Interviewer: This site sets positively charged side chains beside small nonpolar residues and proline-containing loops, so a binder has to accommodate both charge and greasy surface. It belongs to an HTH Crp-type domain-containing protein from Streptomyces.

The target sequence: MTRIETVNKRTGEVNDFTVHSSASAAHGLWFRGGGFTTMGYAAHNALADANLSVSAYKLFHKMCALQNRKDHGLVLVESQTKFAEQVGMSQASVSRALKQLAAEGFIYPDGRNWRIRPDFVFNGNGVAQGQAVQGIPAGTPDPYAGERADLRVVDGGDEGRDGDQA

The starting design, a 75-residue minibinder: SEEQYQELKRDFEELAEIVKNGEFTPETRKKLKELLDRADNILDDAAENGSMSAALKVKFYKLQLKIYDILEENQ

The predicted pose of the binder on its target:
Amino acid sequence: MTRIETVNKRTGEVNDFTVHSSASAAHGLWFRGGGFTTMGYAAHNALADANLSVSAYKLFHKMCALQNRKDHGLVLVESQTKFAEQVGMSQASVSRALKQLAAEGFIYPDGRNWRIRPDFVFNGNGVAQGQAVQGIPAGTPDPYAGERADLRVVDGGDEGRDGDQA
Amino acid sequence: SEEQYQELKRDFEELAEIVKNGEFTPETRKKLKELLDRADNILDDAAENGSMSAALKVKFYKLQLKIYDILEENQ
Repeated sequence: MTRIETVNKRTGEVNDFTVHSSASAAHGLWFRGGGFTTMGYAAHNALADANLSVSAYKLFHKMCALQNRKDHGLVLVESQTKFAEQVGMSQASVSRALKQLAAEGFIYPDGRNWRIRPDFVFNGNGVAQGQAVQGIPAGTPDPYAGERADLRVVDGGDEGRDGDQA
Repeated sequence: SEEQYQELKRDFEELAEIVKNGEFTPETRKKLKELLDRADNILDDAAENGSMSAALKVKFYKLQLKIYDILEENQ
């Protein structure tokens, strides 16, 4: 299994792609335990500022590690009991943590399963990511937008709004 | 449905008022947990038939989180 990694020159963001090939390709980065997922700077900031419970932060990281390798971003939930065992948490803690994450928009449901917001965390290539982003349900909250000042500045007429930039 | 959300919200607001007045009994705790289960059942049904918008799901999540907050504050 060959992994391909990219680095965004502007942000330093690292992307990892798993490629099934009979020939090796040049590798960029690799990590202990094998495999990795990428998380944007905006995702790190949004998570840090969300003021989630300790259990919700723990669950989010566990879900990132459990991402399906072929259906990127998907976290399979066979049953709440088995999922709780898999992540090492009580069922009550998992249920509450999922609601916290979903209410903020870091994850969203896909049937009985969950998806991690693909414009924050993704373990596939850019083509797959673009497709996954289009699959985010309309009305899903955007935790990054909630952190930033509103930049809907009316051109030319809004003297005070230019000074409110973060 | 939005109607189901509004019914659940009304029931929650009645229980929240009881707790605000200083009466947190085992019966009130049980009723709050039953509201959590009702919300989960509604969400599960919606997941099976794809019938609920993301915005409405978030309304249910936020209501459940308020219920969790009360339960935690009165352990």

How do they meet?

Designer: Every structure and outcome here is computed, and none is confirmed by experiment. The binder's third helix lies along the target's helix from Ser95 to Ala103 and reaches the target's Pro109 and the loop around Gly139. Its second helix meets the target's Lys99, Gly111 and Arg112. Each variant edits the running best, initially the starting design, and is compared with it.

Interviewer: How do p.Arg29Glu and p.Gln64Glu together change affinity?

Designer: They probably raise it, and this variant becomes the running best. In the third helix, Gln64 rests against the target's Lys99; glutamate keeps that contact and adds a salt bridge. Position 29, in the second helix, makes no stable target contact either way, and the binder's Lys57 loosens from the target's Pro109. The charge pair is a plausible cause, but neither edit is isolated.

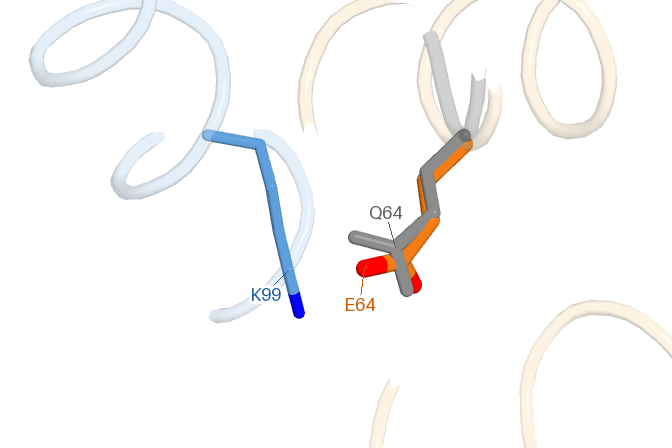
p.Gln64Glu beside the target's Lys99, with the old side chain gray, the new one orange and target residues blue. The close-ups each come from a single predicted structure, whose polar contacts are dashed; the text goes by what most predictions agree on, which may be fewer bonds.

Interviewer: Would the p.Ala47Leu variant outcompete the running best?

Designer: No, it would plausibly lose. Ala47, in the second helix, sits against the target's Gly111, whereas leucine only grazes it. Glycine lets a neighbour come close to the backbone, which may suit a methyl group better than a branched chain.

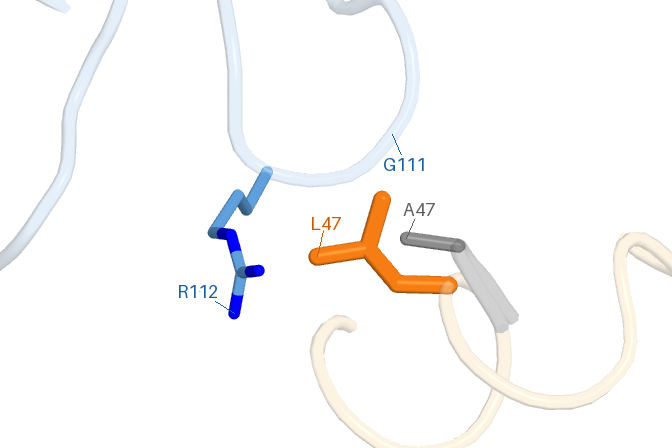
p.Ala47Leu with the target's Gly111 and Arg112.

Interviewer: Is p.Tyr68Phe favourable for binding?

Designer: It is predicted to be neutral, so tyrosine stays. Removing the hydroxyl at this third-helix position costs a hydrogen bond to the target's Ser95, but the ring still lies against the target's Arg96. That hydrogen bond appears to contribute little.

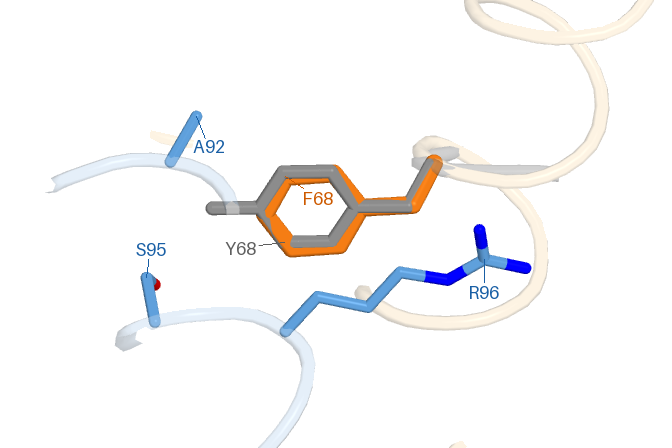
p.Tyr68Phe with the target's Ala92, Ser95 and Arg96.

Interviewer: What do p.Ala54Thr and p.Lys57Trp do to affinity?

Designer: They probably lower it sharply. In the third helix, Ala54 touches the target's Gly139 and Lys57 brushes its Pro109, but the variant has no reliably predicted placement. Threonine is a poor helix former and tryptophan is bulky; either could be responsible.

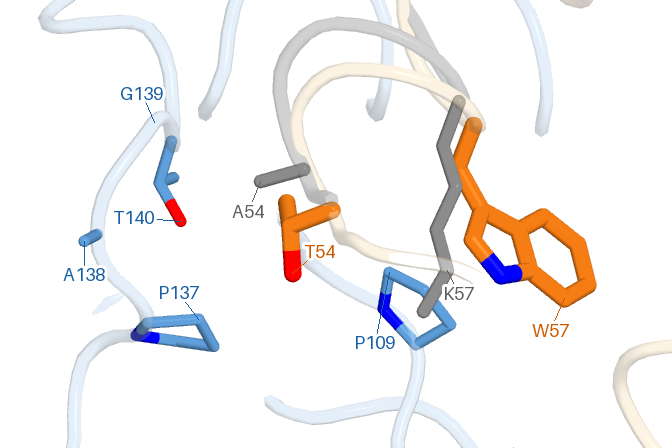
p.Ala54Thr and p.Lys57Trp with the target's Pro109 and residues Pro137 to Thr140.

Interviewer: Would p.Leu65Glu beat the running best?

Designer: No, it would plausibly lose by a wide margin. Leu65, midway along the third helix, nestles against the target's Lys99 and Gln100, and with glutamate the complex becomes uncertain. Those polar residues have hydrocarbon stems, so this spot may need a nonpolar partner despite the positive charge nearby.

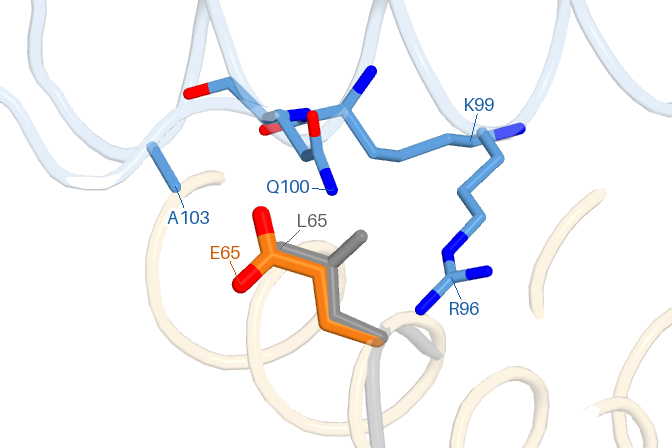
p.Leu65Glu, overlaid on the earlier design's pose, with the target's Arg96, Lys99, Gln100 and Ala103.

Interviewer: Is p.Tyr61Glu a favourable change?

Designer: No, it is predicted to be strongly unfavourable. One helical turn from Leu65, the binder's Tyr61 covers the target's Lys99, Ala102 and Ala103. Glutamate yields no dependable binding mode, presumably because it replaces a broad ring with a charge facing alanine methyl groups.

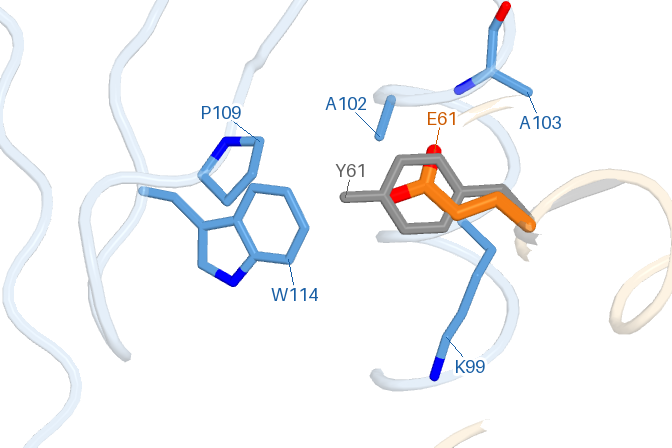
p.Tyr61Glu, overlaid on the earlier design's pose, with the target's Lys99, Ala102, Ala103, Pro109 and Trp114.

Interviewer: How does affinity respond to p.Ala55Gln with p.Glu64Gln?

Designer: It probably stays about the same, and neither edit is kept. In the third helix, Gln55 settles against the target's Gly139, which alanine hardly reaches, while Gln64 still touches the target's Lys99 but loses the salt bridge. A gain may offset a loss, or both effects may be small.

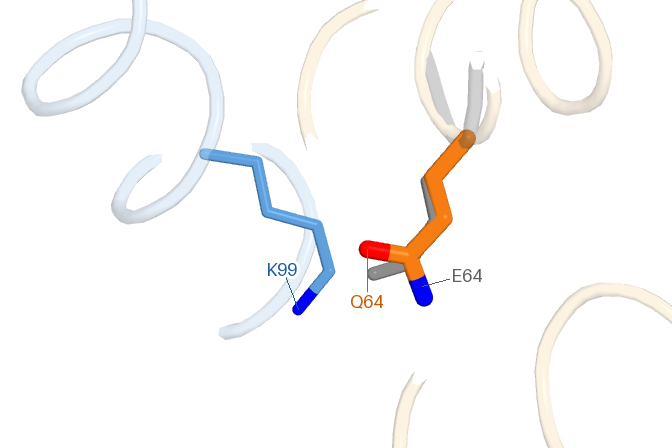
p.Glu64Gln beside the target's Lys99.

Interviewer: Would a variant with p.Val58Phe and p.Lys62Arg outcompete the running best?

Designer: No, it would plausibly lose. Both positions are in the third helix. Val58 meets the target's Pro141, and phenylalanine additionally reaches its Ala102, Tyr108, Pro109, Gly139 and Thr140. Arg62, like the lysine, only skims the target. The binder's Tyr61 trades the target's Ala103 for Trp114, and its Ala54 trades Gly139 for Pro137, so the extra contact may come at the price of displacing neighbours.

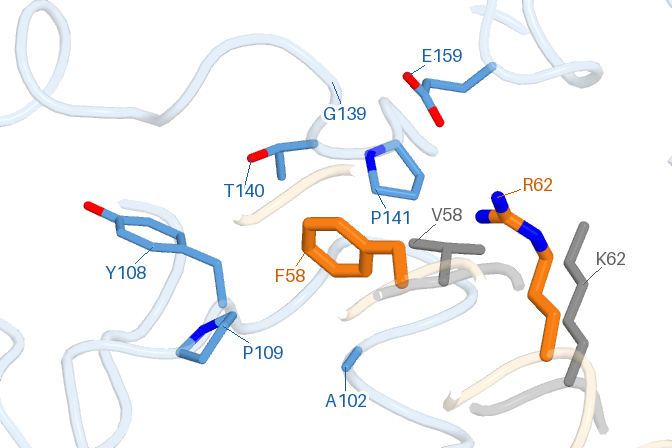
p.Val58Phe and p.Lys62Arg with target residues including Ala102, Tyr108, Pro109 and Pro141.

Interviewer: Is p.Lys62Arg favourable by itself?

Designer: It is predicted to be neither helpful nor harmful, so lysine remains. Arginine hydrogen-bonds to the backbone of the target's Ala103, which lysine merely brushes, without evident benefit. That points to Phe58 as the likelier liability in the previous pair.

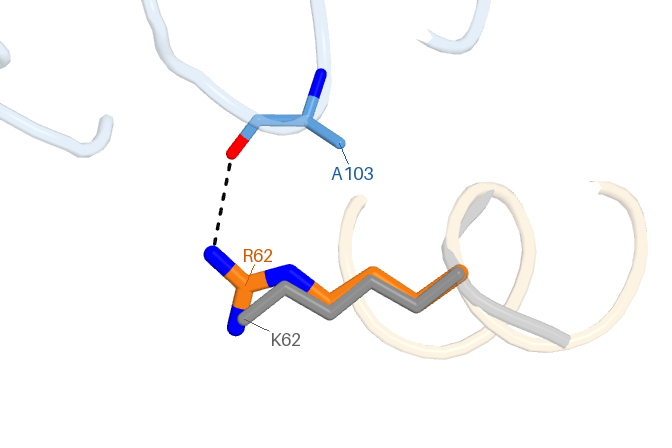
p.Lys62Arg beside the target's Ala103.

Interviewer: How does p.Leu65Gln change affinity?

Designer: It probably lowers it greatly. Leucine's fit against the target's Lys99 and Gln100 gives way to an unresolved complex. Glutamine is uncharged, so glutamate's charge is unlikely to be the whole explanation here; losing leucine's nonpolar shape fits both results.

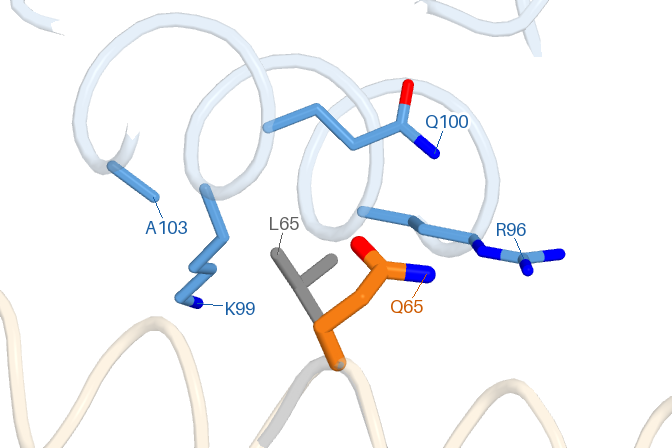
p.Leu65Gln, overlaid on the earlier design's pose, with the target's Arg96, Lys99, Gln100 and Ala103.

Interviewer: Would p.Ala47Leu combined with p.Glu72Tyr beat the running best?

Designer: No, it would plausibly fall far behind. Leu47 makes only glancing contact with the target's Pro109 and Gly111. Near the end of the third helix, Tyr72 leans on the target's Arg96 where glutamate forms a salt bridge. The predicted loss exceeds that for Leu47 alone, suggesting that this charge pair matters.

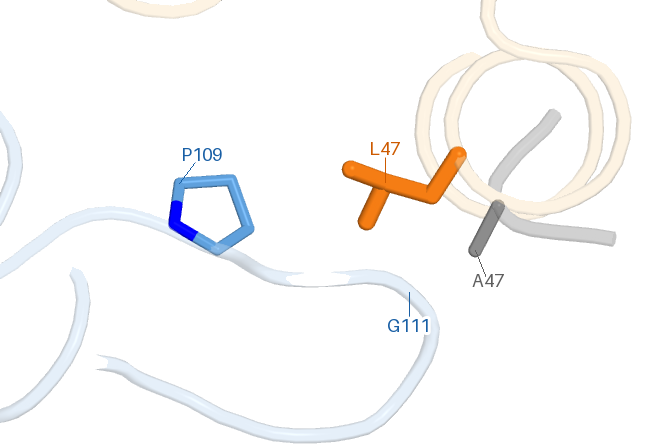
p.Ala47Leu with the target's Pro109 and Gly111.

Interviewer: Is p.Phe24Tyr favourable for binding?

Designer: It looks neutral in the prediction and is not kept. This binder loop position has no lasting target contact with either ring. The binder's Lys57 regains the target's Pro109, but that contact comes and goes across variants without tracking the outcome.

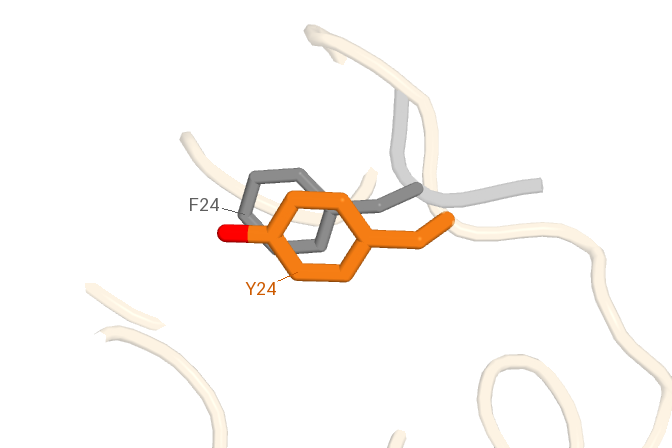
p.Phe24Tyr, with no target residue close enough to be drawn.

Interviewer: What happens to affinity with p.Lys57Val and p.Leu65Arg?

Designer: It probably drops steeply. Lys57's light touch on the target's Pro109 and Leu65's contacts with its Lys99 and Gln100 are replaced by no trustworthy arrangement. Arginine removes the leucine and brings positive charge to an already positive surface, making it a natural suspect, though valine may contribute.

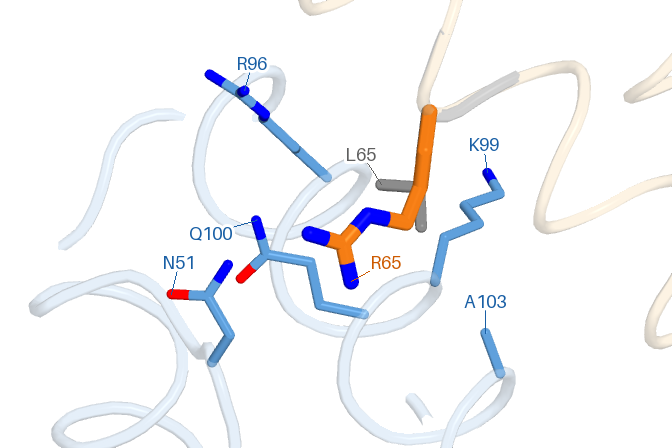
p.Leu65Arg, overlaid on the earlier design's pose, with target residues including Arg96, Lys99 and Gln100.

Interviewer: Would p.Leu65Phe with p.Tyr68Phe outcompete the running best?

Designer: No, it would plausibly lose heavily. These residues normally cover the target's Ser95, Arg96, Lys99 and Gln100, but the variant cannot be placed with confidence. Since Phe68 alone is tolerated, Phe65 is the likelier cause. Being nonpolar seems insufficient at position 65; size and shape apparently count too.

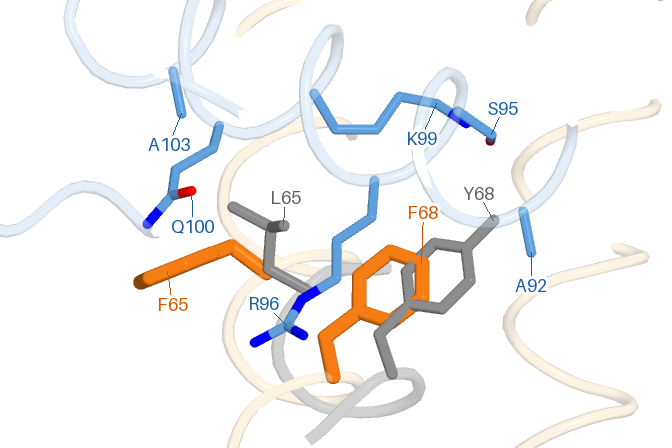
p.Leu65Phe and p.Tyr68Phe with target residues including Ser95, Arg96, Lys99 and Gln100.

Interviewer: Is p.Ala54Met a favourable change?

Designer: Yes, it is predicted to be favourable, and this variant becomes the running best. Near the start of the third helix, alanine touches only the target's Gly139. Methionine keeps that contact and extends to the target's Tyr108, Pro109, Pro137 and Thr140, while the binder's Lys57 returns to Pro109. A flexible, unbranched, nonpolar chain plausibly moulds itself between the target's strand and loop.

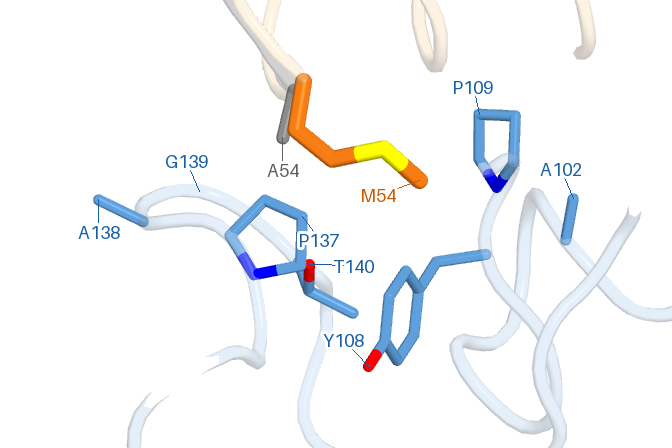
p.Ala54Met with target residues including Tyr108, Pro109, Pro137, Gly139 and Thr140.

Interviewer: How does p.Glu64Arg change affinity?

Designer: It probably lowers it drastically. Glu64 pairs with the target's Lys99, and with arginine no convincing complex emerges. Uncharged glutamine is accommodated here in earlier designs, so repulsion from the lysine or added bulk explains this better than the lost salt bridge alone.

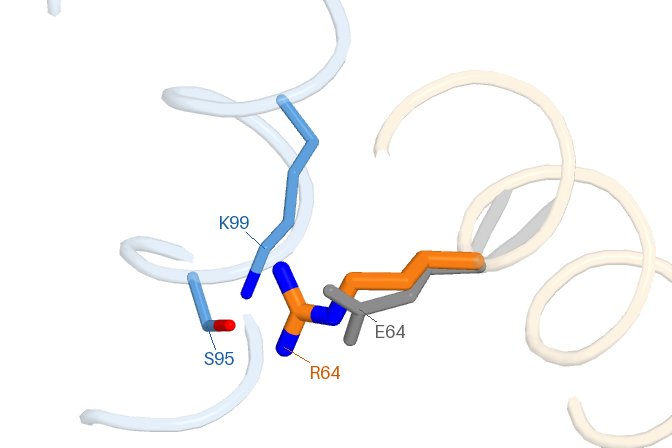
p.Glu64Arg, overlaid on the earlier design's pose, with the target's Ser95 and Lys99.

Interviewer: Would p.Arg38Gln with p.Tyr68Phe beat the running best?

Designer: No, it would plausibly trail far behind. Position 38, in the second helix, has no persistent target contact with either residue, and Phe68 keeps the target's Arg96 while losing the hydrogen bond to its Ser95. Elsewhere the interface shifts: the binder's Asp40, Ala47 and Lys57 lose their partners, while its Gln4 and Asp11 reach the target's Pro109 and Lys99, respectively. Contacts at the edited positions do not explain that rearrangement.

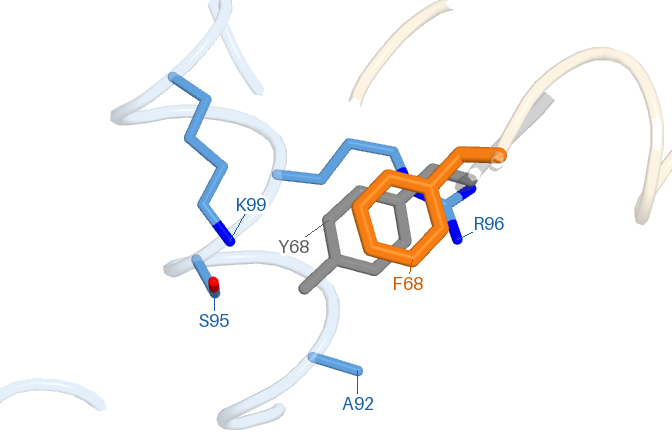
p.Tyr68Phe with the target's Ala92, Ser95, Arg96 and Lys99.

Interviewer: Is p.Tyr68Phe alone favourable, now that Met54 is present?

Designer: It is again predicted to be neutral, and tyrosine stays. Phenylalanine gives up the hydrogen bond but lies against the target's Ser95 and Arg96. The previous loss therefore seems to involve p.Arg38Gln, alone or in combination, perhaps through the binder's own fold.

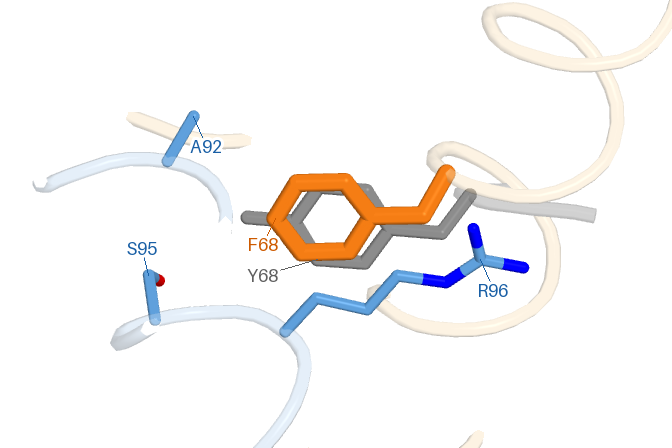
p.Tyr68Phe with the target's Ala92, Ser95 and Arg96.

Interviewer: Which design is best overall?

Designer: The one carrying p.Arg29Glu, p.Ala54Met and p.Gln64Glu. It is predicted to bind far better than the start, with a confidently modelled interface.

Its sequence: SEEQYQELKRDFEELAEIVKNGEFTPETEKKLKELLDRADNILDDAAENGSMSMALKVKFYKLELKIYDILEENQ

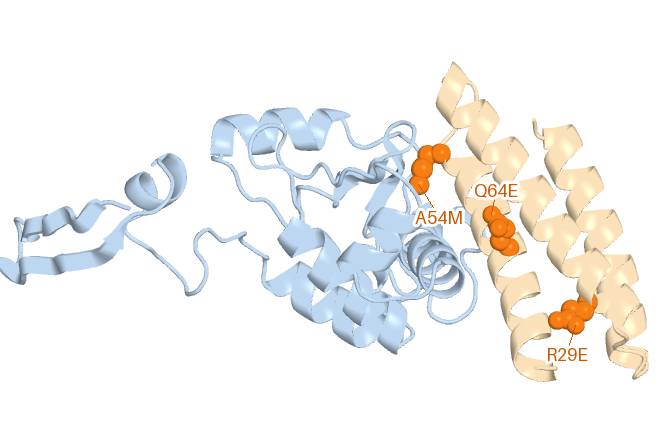
The whole final complex, with the target pale blue, the binder pale orange and side chains that differ from the start as orange spheres.

Interviewer: What does this target want from a binder?

Designer: The predictions favor a helix carrying Tyr61 and Leu65 against the target's Lys99 to Ala103 stretch, with a flexible methionine at 54 reaching between the target's Tyr108 and its Gly139 loop. Either tyrosine or phenylalanine serves at 68, while the compact Ala47 and Val58 appear to suit their spots.

Acidic residues surround that core in the model: the binder's Asp40 and Glu64 pair with the target's Lys99, Glu48 with its Arg112, and Asp69 and Glu72 with its Arg96. Of these, only positions 64 and 72 are varied, so the others' contributions remain untested.

The predictions argue against replacing the binder's Leu65, putting glutamate at 61 or arginine at 64, and adding bulk at 47 or, probably, 58. They also suggest keeping Glu72 and treating Arg38 cautiously, although it makes no steady contact. Extra contacts seem to help only when the rest of the interface stays in place.